Interface edits in a nanobody directed at a DUF3168 domain-containing protein

The surface covered by the binder, on a DUF3168 domain-containing protein from Sphingomonadaceae, consisted of several strands and their adjoining loops, with hydrophobic side chains interspersed among polar and charged ones. All structures and effects described here were computed, and none was measured.

Target sequence: MTFEEDLRARVIAAPLAAQLAHWEGAPTVHWDDRPEGAGLPAIIFTVIDDAPDYDHDGRDNLIITQVQADTLAPHPALARSISDALGQLLEGAAEVNGRRFVQGLIELARTIPVVGVAGARSVYGRTLRLSIYHKE

Starting nanobody (VHH, 119 residues): QLQLVESGGGLVQPGGSLRLSCEASGSIISLYMNAWYRQAPGKQRELVAWILQNGTTDYADSVKGRFTISRDNAKNTVYLQMNSLRPEDTAIYYCAAHLVSFEDRKRHWGKGTPVTVSS

Predicted complex (target, then binder):
């Protein structure tokens, strides 16, 4: 499985996923783009930078992937709550589909400015930037 | 700027023990992934052990059960406890600190400390 698939599976399996909207029968956790018509709350992941394999030793397969996670919600407190739970989840260790998530380091947590359209619901967001250490 | 100084190397008989120290200055060592490498004459430098910011450790198979990496944050120092030493452990041992963040990708090396295991 890819890193992206394994990270999504990890988040969907976590208790915080109960707070997310659903798209096509699954919690709204997506890579790169949220599908048109998908509801809120939602989590959008983006890979910011892939670090190369740590080292020249053939036994060390530790990978460091830098990601951004945007939590979007119809209310600012809800965006904050889901984002905080996501951070706590990703800081910890887990094994998913044979991938070991060893640690996550949060480097940035900030509120995204409100984006609204006249007559539409306001969207509130919170961004995390993390370095995720993992082994396949 | 982070600087790393290794010490504790020397001559030891097979079956003996040594404790290597890597004292850091200029920054806090626990902000980095810390590692020990070694290089024997005529061979490529190889990873021996690492310790992550959260304290998780790992080891090369050739040293598992004999070597222990640890960190003392109060002394800003990383250690390698080497037990049951063998002649094939003879090498120059290097301390390394690696930072990968959104702003920096840095790796720092010490100058090395030699270890000789000989009868």
């Amino acid at each position: 499985m890819t890193f992206e698939e394994d990270l999504r599976a990890r988040v969907i399996a976590a208790p915080l996923a109960a707070q997310l909207a659903h798209w096509e029968g699954a919690p709204t956790v997506h890579w790169d783009d949220r599908p048109e018509g998908a509801g809120l709350p939602a989590i959008i992941f983006t890979v910011i930078d892939d670090a190369p394999d740590y080292d020249h030793d053939g036994r060390d397969n530790l990978i460091i992937t830098q990601v951004q996670a945007d939590t979007l919600a119809p209310h600012p407190a809800l965006a904050r709550s889901i984002s905080d739970a996501l951070g706590q989840l990703l800081e910890g260790a887990a094994e998913v589909n044979g991938r070991r998530f060893v640690q996550g380091l949060i480097e940035l947590a900030r509120t995204i400015p409100v984006v609204g359209v006249a007559g539409a619901r306001s969207v509130y967001g919170r961004t995390l930037r993390l370095s995720i250490y993992h082994k396949e | 700027q982070l600087q790393l100084v290794e010490s504790g190397g020397g001559l030891v008989q097979p079956g003996g023990s040594l404790r290597l120290s890597c004292e850091a200055s200029g920054s806090i060592i626990s902000l980095y992934m810390n590692a020990w490498y070694r290089q024997a004459p005529g061979k490529q430098r190889e990873l021996v052990a690492w310790i992550l910011q959260n304290g998780t450790t790992d080891y090369a198979d050739s040293v598992k059960g004999r070597f222990t990496i640890s960190r003392d944050n109060a002394k800003n120092t990383v250690y390698l406890q080497m037990n049951s030493l063998r002649p094939e452990d003879t090498a120059i041992y290097y301390c390394a600190a690696h930072l990968v963040s959104f702003e920096d990708r840095k790796r720092h090396w010490g100058k090395g400390t030699p270890v000789t295991v000989s009868s």

Residues were numbered sequentially along each chain, not by an antibody scheme. Of the binder's three recognition loops, CDR1 lay against target Y54 and L62, CDR2 reached target V102, Q103 and Y133, and CDR3 covered the strands bearing target I48, Q66 and E107. Each trial edited the best binder so far, termed the reference, and was compared with it.

In trial 1, the predicted binding strength of the S101Y+F102Q variant shrank sharply. In the starting CDR3, the S101 backbone hydrogen-bonded to target Q66, while F102 packed against target I48, Q66, E107, R129 and L130. The variant could not be placed with confidence. Added bulk at 101 or loss of the ring at 102 could have been responsible, and neither edit was kept.

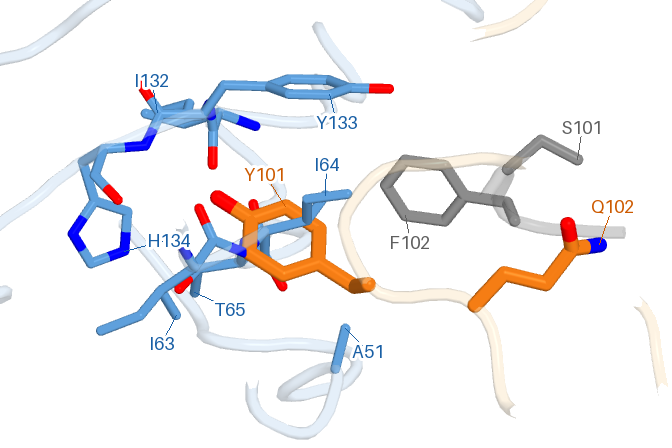
Binder edits S101Y+F102Q laid onto the earlier pose near target I64, T65 and Y133, with old side chains gray, new ones orange and target residues blue. Here and below, any dashes link polar atoms that lie close in one sampled model; some don't hold up in repeat predictions, and the text doesn't count them.

In trial 2, T56A+S101T likely favored complex formation. In CDR2, alanine gave up most of the packing of T56 on target V102. In CDR3, T101 kept the backbone hydrogen bond to target Q66 and added packing on target E107. Threonine's extra methyl group offered a plausible explanation, although the edits were not separated. This variant became the reference.

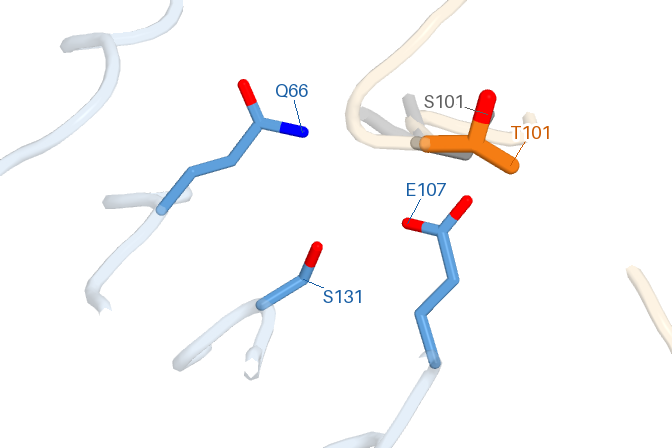
Binder edit S101T with target Q66, E107 and S131.

In trial 3, R107K produced modelled binding about equivalent to that of the reference. R107 in CDR3 had rested against target Y54, whereas lysine kept the positive charge but only grazed target D53. The arginine's packing therefore seemed to contribute little, and the reference was retained.

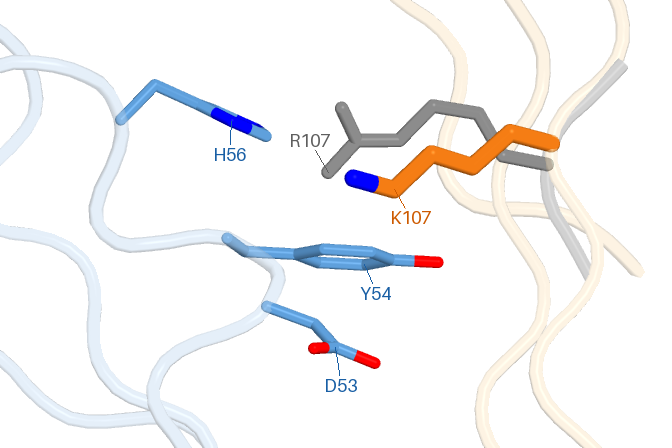
Binder edit R107K beside target D53, Y54 and H56.

Carrying E103S+R107Y in trial 4, the binder was essentially unchanged in predicted binding. CDR3 position 103 made no lasting target contact as either residue, and Y107 only brushed target Y54, where arginine had packed. A salt bridge appeared between binder D58 and target R100 without evident net benefit. The edits were not carried forward.

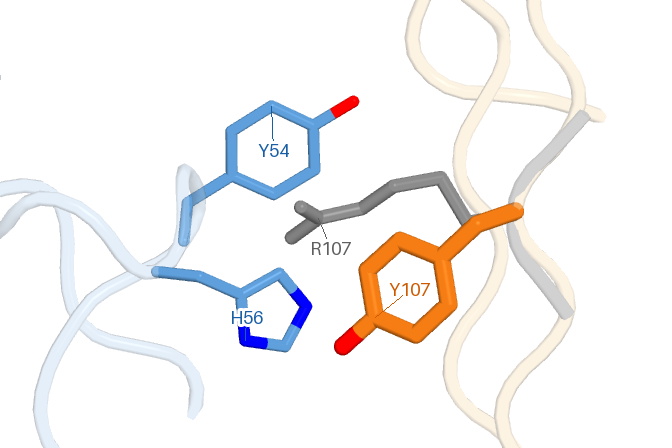
Binder edit R107Y with target Y54 and H56.

For F102L in trial 5, the prediction was greatly weakened binding. F102 had lain against target I48, Q66, V67, E107, R129 and L130, with its backbone hydrogen-bonded to target E107. The leucine variant had no reliable pose and was discarded. Because leucine is also hydrophobic, the result suggested that this site needed the size and flat face of an aromatic ring.

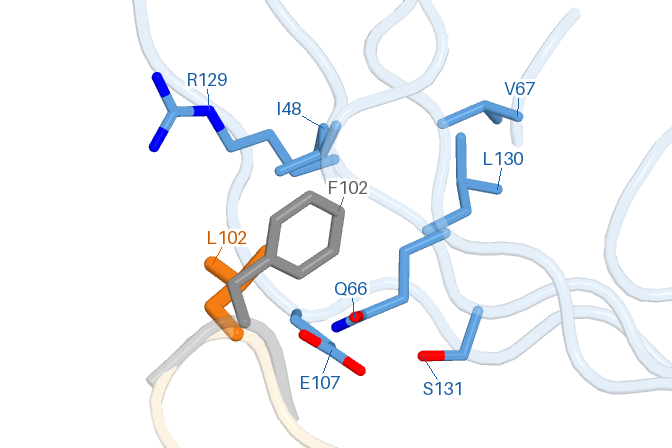
Binder edit F102L among target I48, Q66, E107, R129 and L130.

In trial 6, the computed binding strength of the H98F+T101S variant persisted at about the reference level. In CDR3, F98 packed on target Y54, which histidine had scarcely reached, while S101 kept the backbone bond to target Q66 but lost the packing on target E107. A gain and a loss may have cancelled, or both may have been small. The reference stayed in place.

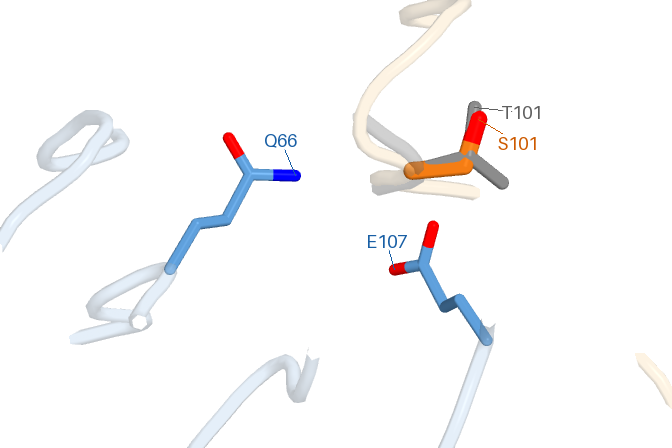
Binder edit T101S beside target Q66 and E107.

In trial 7, M33A+N54G likely left complex formation unaffected. Shortening M33 in CDR1 removed its packing on target L62. In CDR2, glycine preserved the backbone hydrogen bond to target Q103 but lost the asparagine's packing there and its bond to the backbone of target V102. Both side chains appeared dispensable when removed together, though the edits were not adopted.

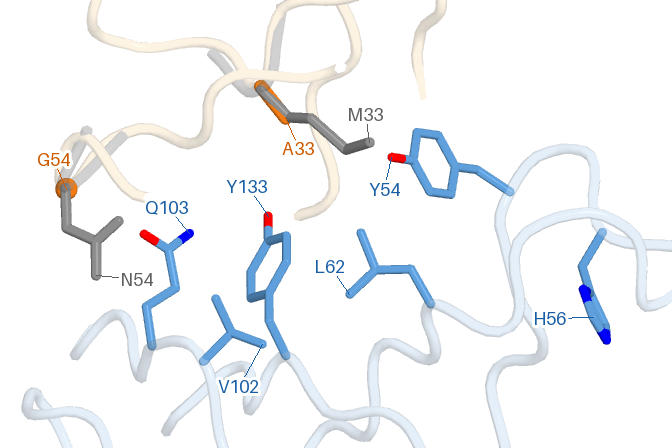
Binder edits M33A+N54G with target L62, V102 and Q103.

In trial 8, Q53L+R105P produced far looser predicted binding. Q53 in CDR2 had hydrogen-bonded to target Q103 and Y133, and R105 in CDR3 had formed a salt bridge with target D49 and packed on target P52. No dependable pose emerged, and the pair was dropped. Neither new side chain could supply those polar interactions, and proline may also have distorted the loop, so the loss could not be assigned to one edit.

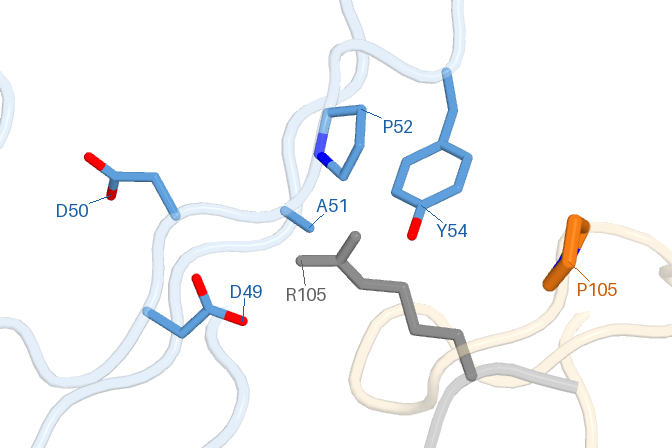
Binder edit R105P laid onto the earlier pose near target D49, D50 and P52.

Carrying N34M+K106S in trial 9, the binder was improved in predicted binding and became the reference. Neither position 34 in CDR1 nor 106 in CDR3 steadily touched the target before or after, and binder F102 lost its contact with target V67. The contacts did not explain the gain, although an indirect effect on loop shape was conceivable.

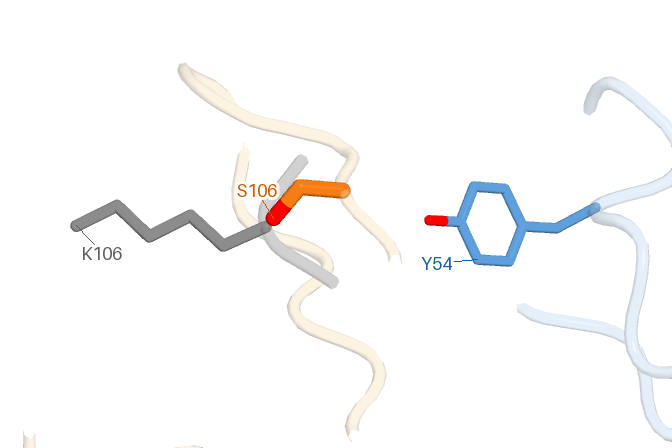
Binder edit K106S shown with target Y54.

For F102R in trial 10, binding was predicted to be much weaker than in the reference. Arginine kept the backbone hydrogen bond to target E107, but the ring's broad packing dwindled to contact with target R129, bringing like charges together. Lost packing and repulsion probably outweighed a new backbone bond from binder V100 to target S131. The edit was rejected.

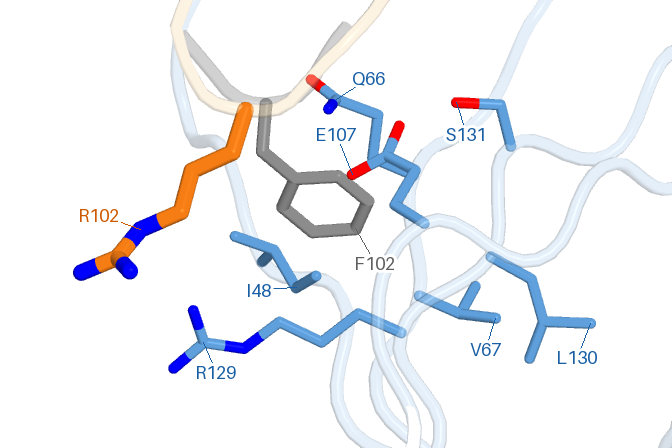
Binder edit F102R among target I48, E107, R129 and S131.

In trial 11, the expected binding strength of the T101S+S106K variant shrank. Both edits restored starting residues. S101 again lacked the packing on target E107, K106 made no stable target contact, and binder F102 regained contact with target V67. The decline agreed with trials 2 and 9 without showing which position mattered more, and T101 and S106 were retained.

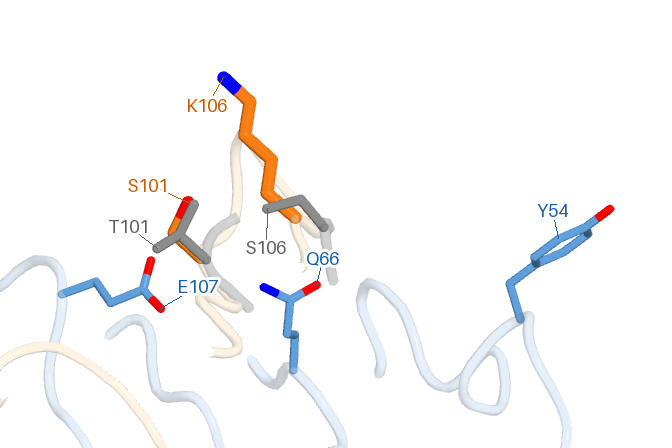
Binder edits T101S+S106K with target Y54, Q66 and E107.

In trial 12, V100F likely disfavored complex formation by a wide margin. V100 in CDR3 had packed on target I64, and phenylalanine kept that contact while also reaching target Y54. The contacts alone did not account for the loss, but the larger ring may have fitted poorly so close to binder T101 and F102. Valine was kept.

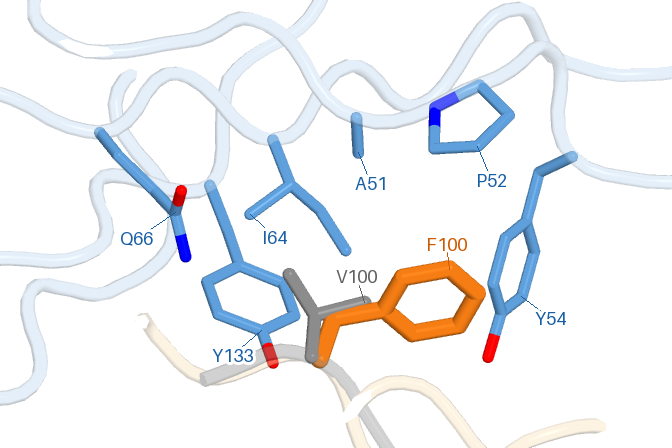
Binder edit V100F near target Y54, I64 and Q66.

In trial 13, R107D produced tighter modelled binding. In the reference of this trial, R107 engaged target D55 through packing, a salt bridge and a hydrogen bond to its backbone. Aspartate gave these up and only skimmed target Y54. Binder H98 gained packing on target Y54, while binder R105 lost a bond to the backbone of target I64. These changes did not readily explain the gain, though CDR3 may have settled more favorably. The variant became the reference.

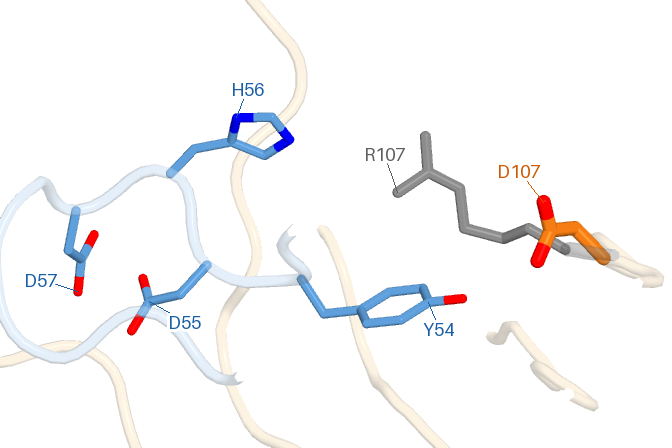
Binder edit R107D beside target Y54, D55, H56 and D57.

Carrying W50F+R105F in trial 14, the binder was severely impaired in predicted binding. W50 in CDR2 had packed on target L62, and R105 had paired with target D49 while hydrogen-bonding to target Q66 and the target D50 backbone. The variant's placement was uncertain, and it was set aside. As in trial 8, a large loss accompanied removal of R105, but the partner edit could also have contributed.

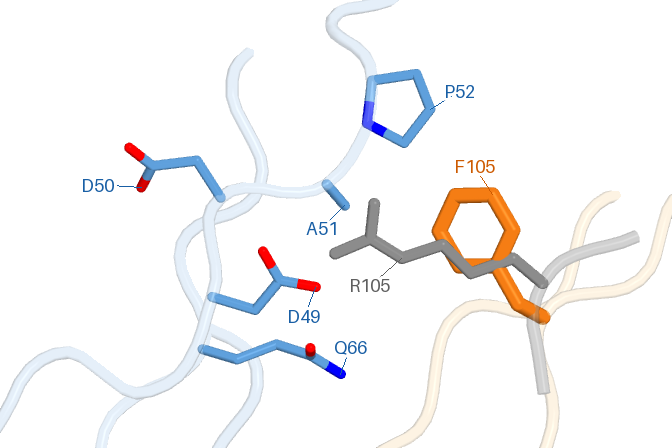
Binder edit R105F with target D49, D50 and Q66.

For T101K+F102E in trial 15, the computed outcome was greatly weakened binding. K101 still packed on target E107 but lost the backbone bond to target Q66, and E102 kept only its backbone bond to target E107. New contacts from binder V100 and R105 did not compensate. The result was consistent with the single edits that removed the ring, although lysine may have added to the cost. Neither edit was kept.

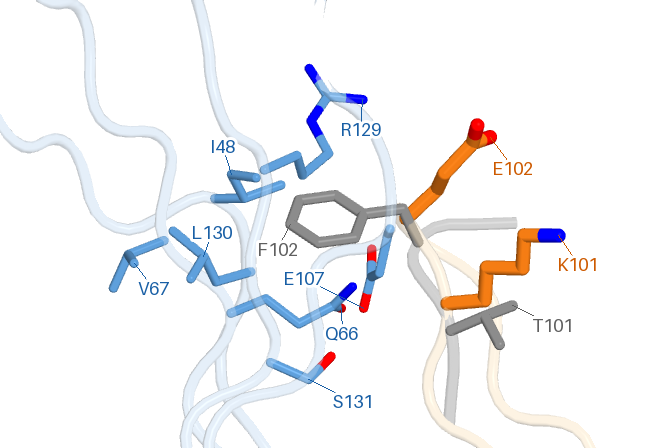
Binder edits T101K+F102E among target I48, Q66, E107 and R129.

In trial 16, the predicted binding strength of the Q53S+T101S variant fell steeply. S53 still hydrogen-bonded to target Q103 but no longer reached target Y133 or L105, and binder N54 lost its backbone bond to target Q103. S101 gave up the packing on target E107. Earlier pairs containing T101S had fared less badly, which suggested, without proving, that glutamine's length mattered. The reference stood.

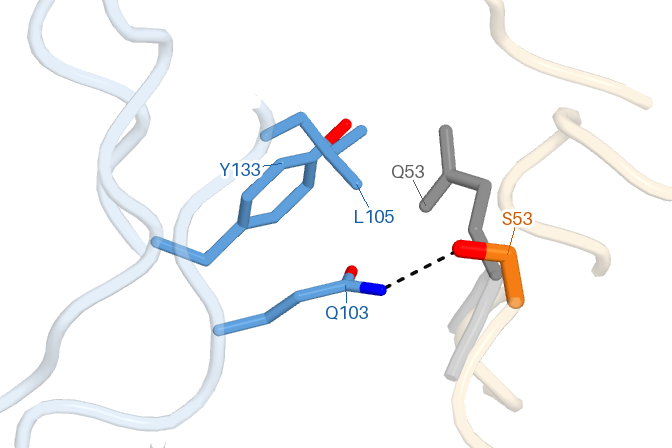
Binder edit Q53S with target Q103, L105 and Y133.

In trial 17, L52V+D58Y likely disfavored complex formation. In CDR2, V52 still touched target V102, Q103 and Y133, as leucine had, whereas Y58 replaced the salt bridge to target K135 with packing. Binder M33 and framework residue L47 also lost contact with target Y54. Either the missing charge pair or the shorter side chain at 52 could have been the cause, and both edits were dropped.

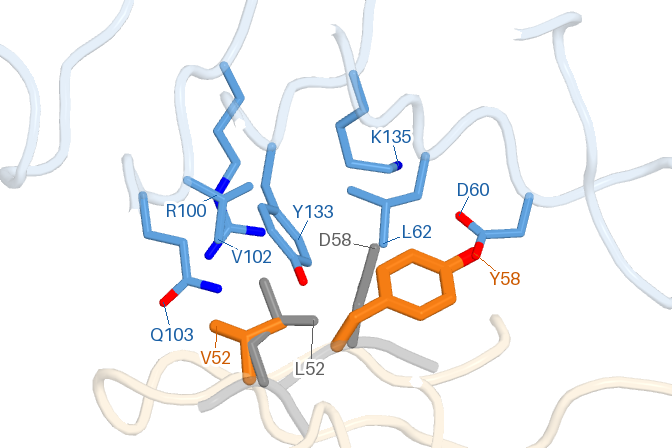
Binder edits L52V+D58Y near target V102, Q103, Y133 and K135.

In trial 18, L52T produced looser predicted binding. Threonine packed on and hydrogen-bonded to target Q103 but lost leucine's contacts with target V102 and Y133, and binder N54 no longer bonded to the target V102 backbone. Despite new contacts elsewhere, a small polar residue seemed a poor substitute for leucine over this partly hydrophobic patch. The edit was not adopted.

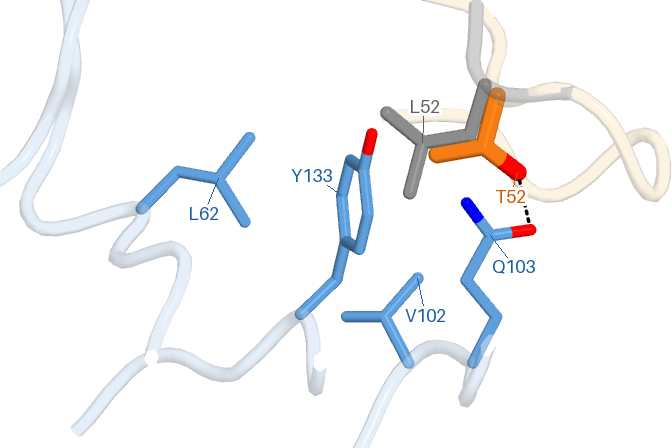
Binder edit L52T with target L62, V102, Q103 and Y133.

The best design overall was that of trial 13, which carried N34M+T56A+S101T+K106S+R107D. It was predicted to bind far better than the starting nanobody, and its interface was modelled with confidence.

Final sequence: QLQLVESGGGLVQPGGSLRLSCEASGSIISLYMMAWYRQAPGKQRELVAWILQNGATDYADSVKGRFTISRDNAKNTVYLQMNSLRPEDTAIYYCAAHLVTFEDRSDHWGKGTPVTVSS

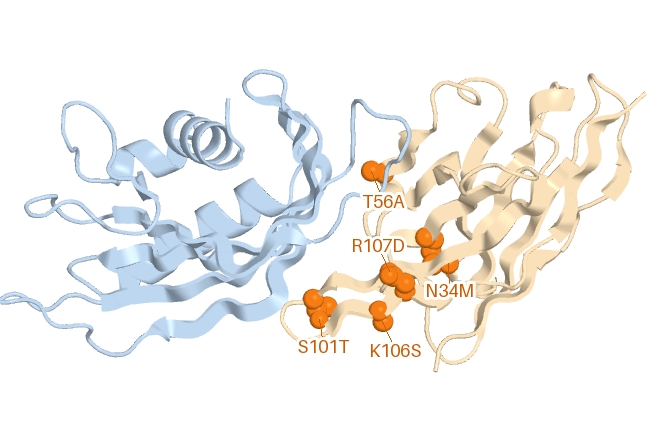
The whole final complex, with the target pale blue, the binder pale orange and side chains that differ from the start as orange spheres.

Taken together, the predictions favored a binder anchored by CDR3 on the target's strands. The clearest preference was for phenylalanine at 102, spread across target I48, Q66, E107, R129 and L130, with a compact valine at 100 against target I64. In CDR2, they favored leucine at 52 over target V102 and Y133. Paired edits gave less direct support to threonine at 101 against target E107, arginine at 105 opposite target D49, a long hydrogen-bonding glutamine at 53 reaching target Q103 and Y133, and aspartate at 58 opposite target K135.

At the margins, the predictions preferred aspartate to arginine at binder position 107 and favored M34 together with S106, for reasons the contacts left open, while positions 33, 54, 56, 98 and 103 tolerated the combinations tried. They argued against aliphatic or charged replacements for F102, a bulky ring at 100, a small polar residue at 52 and, less certainly, removal of the polar interactions made by Q53, D58 and R105.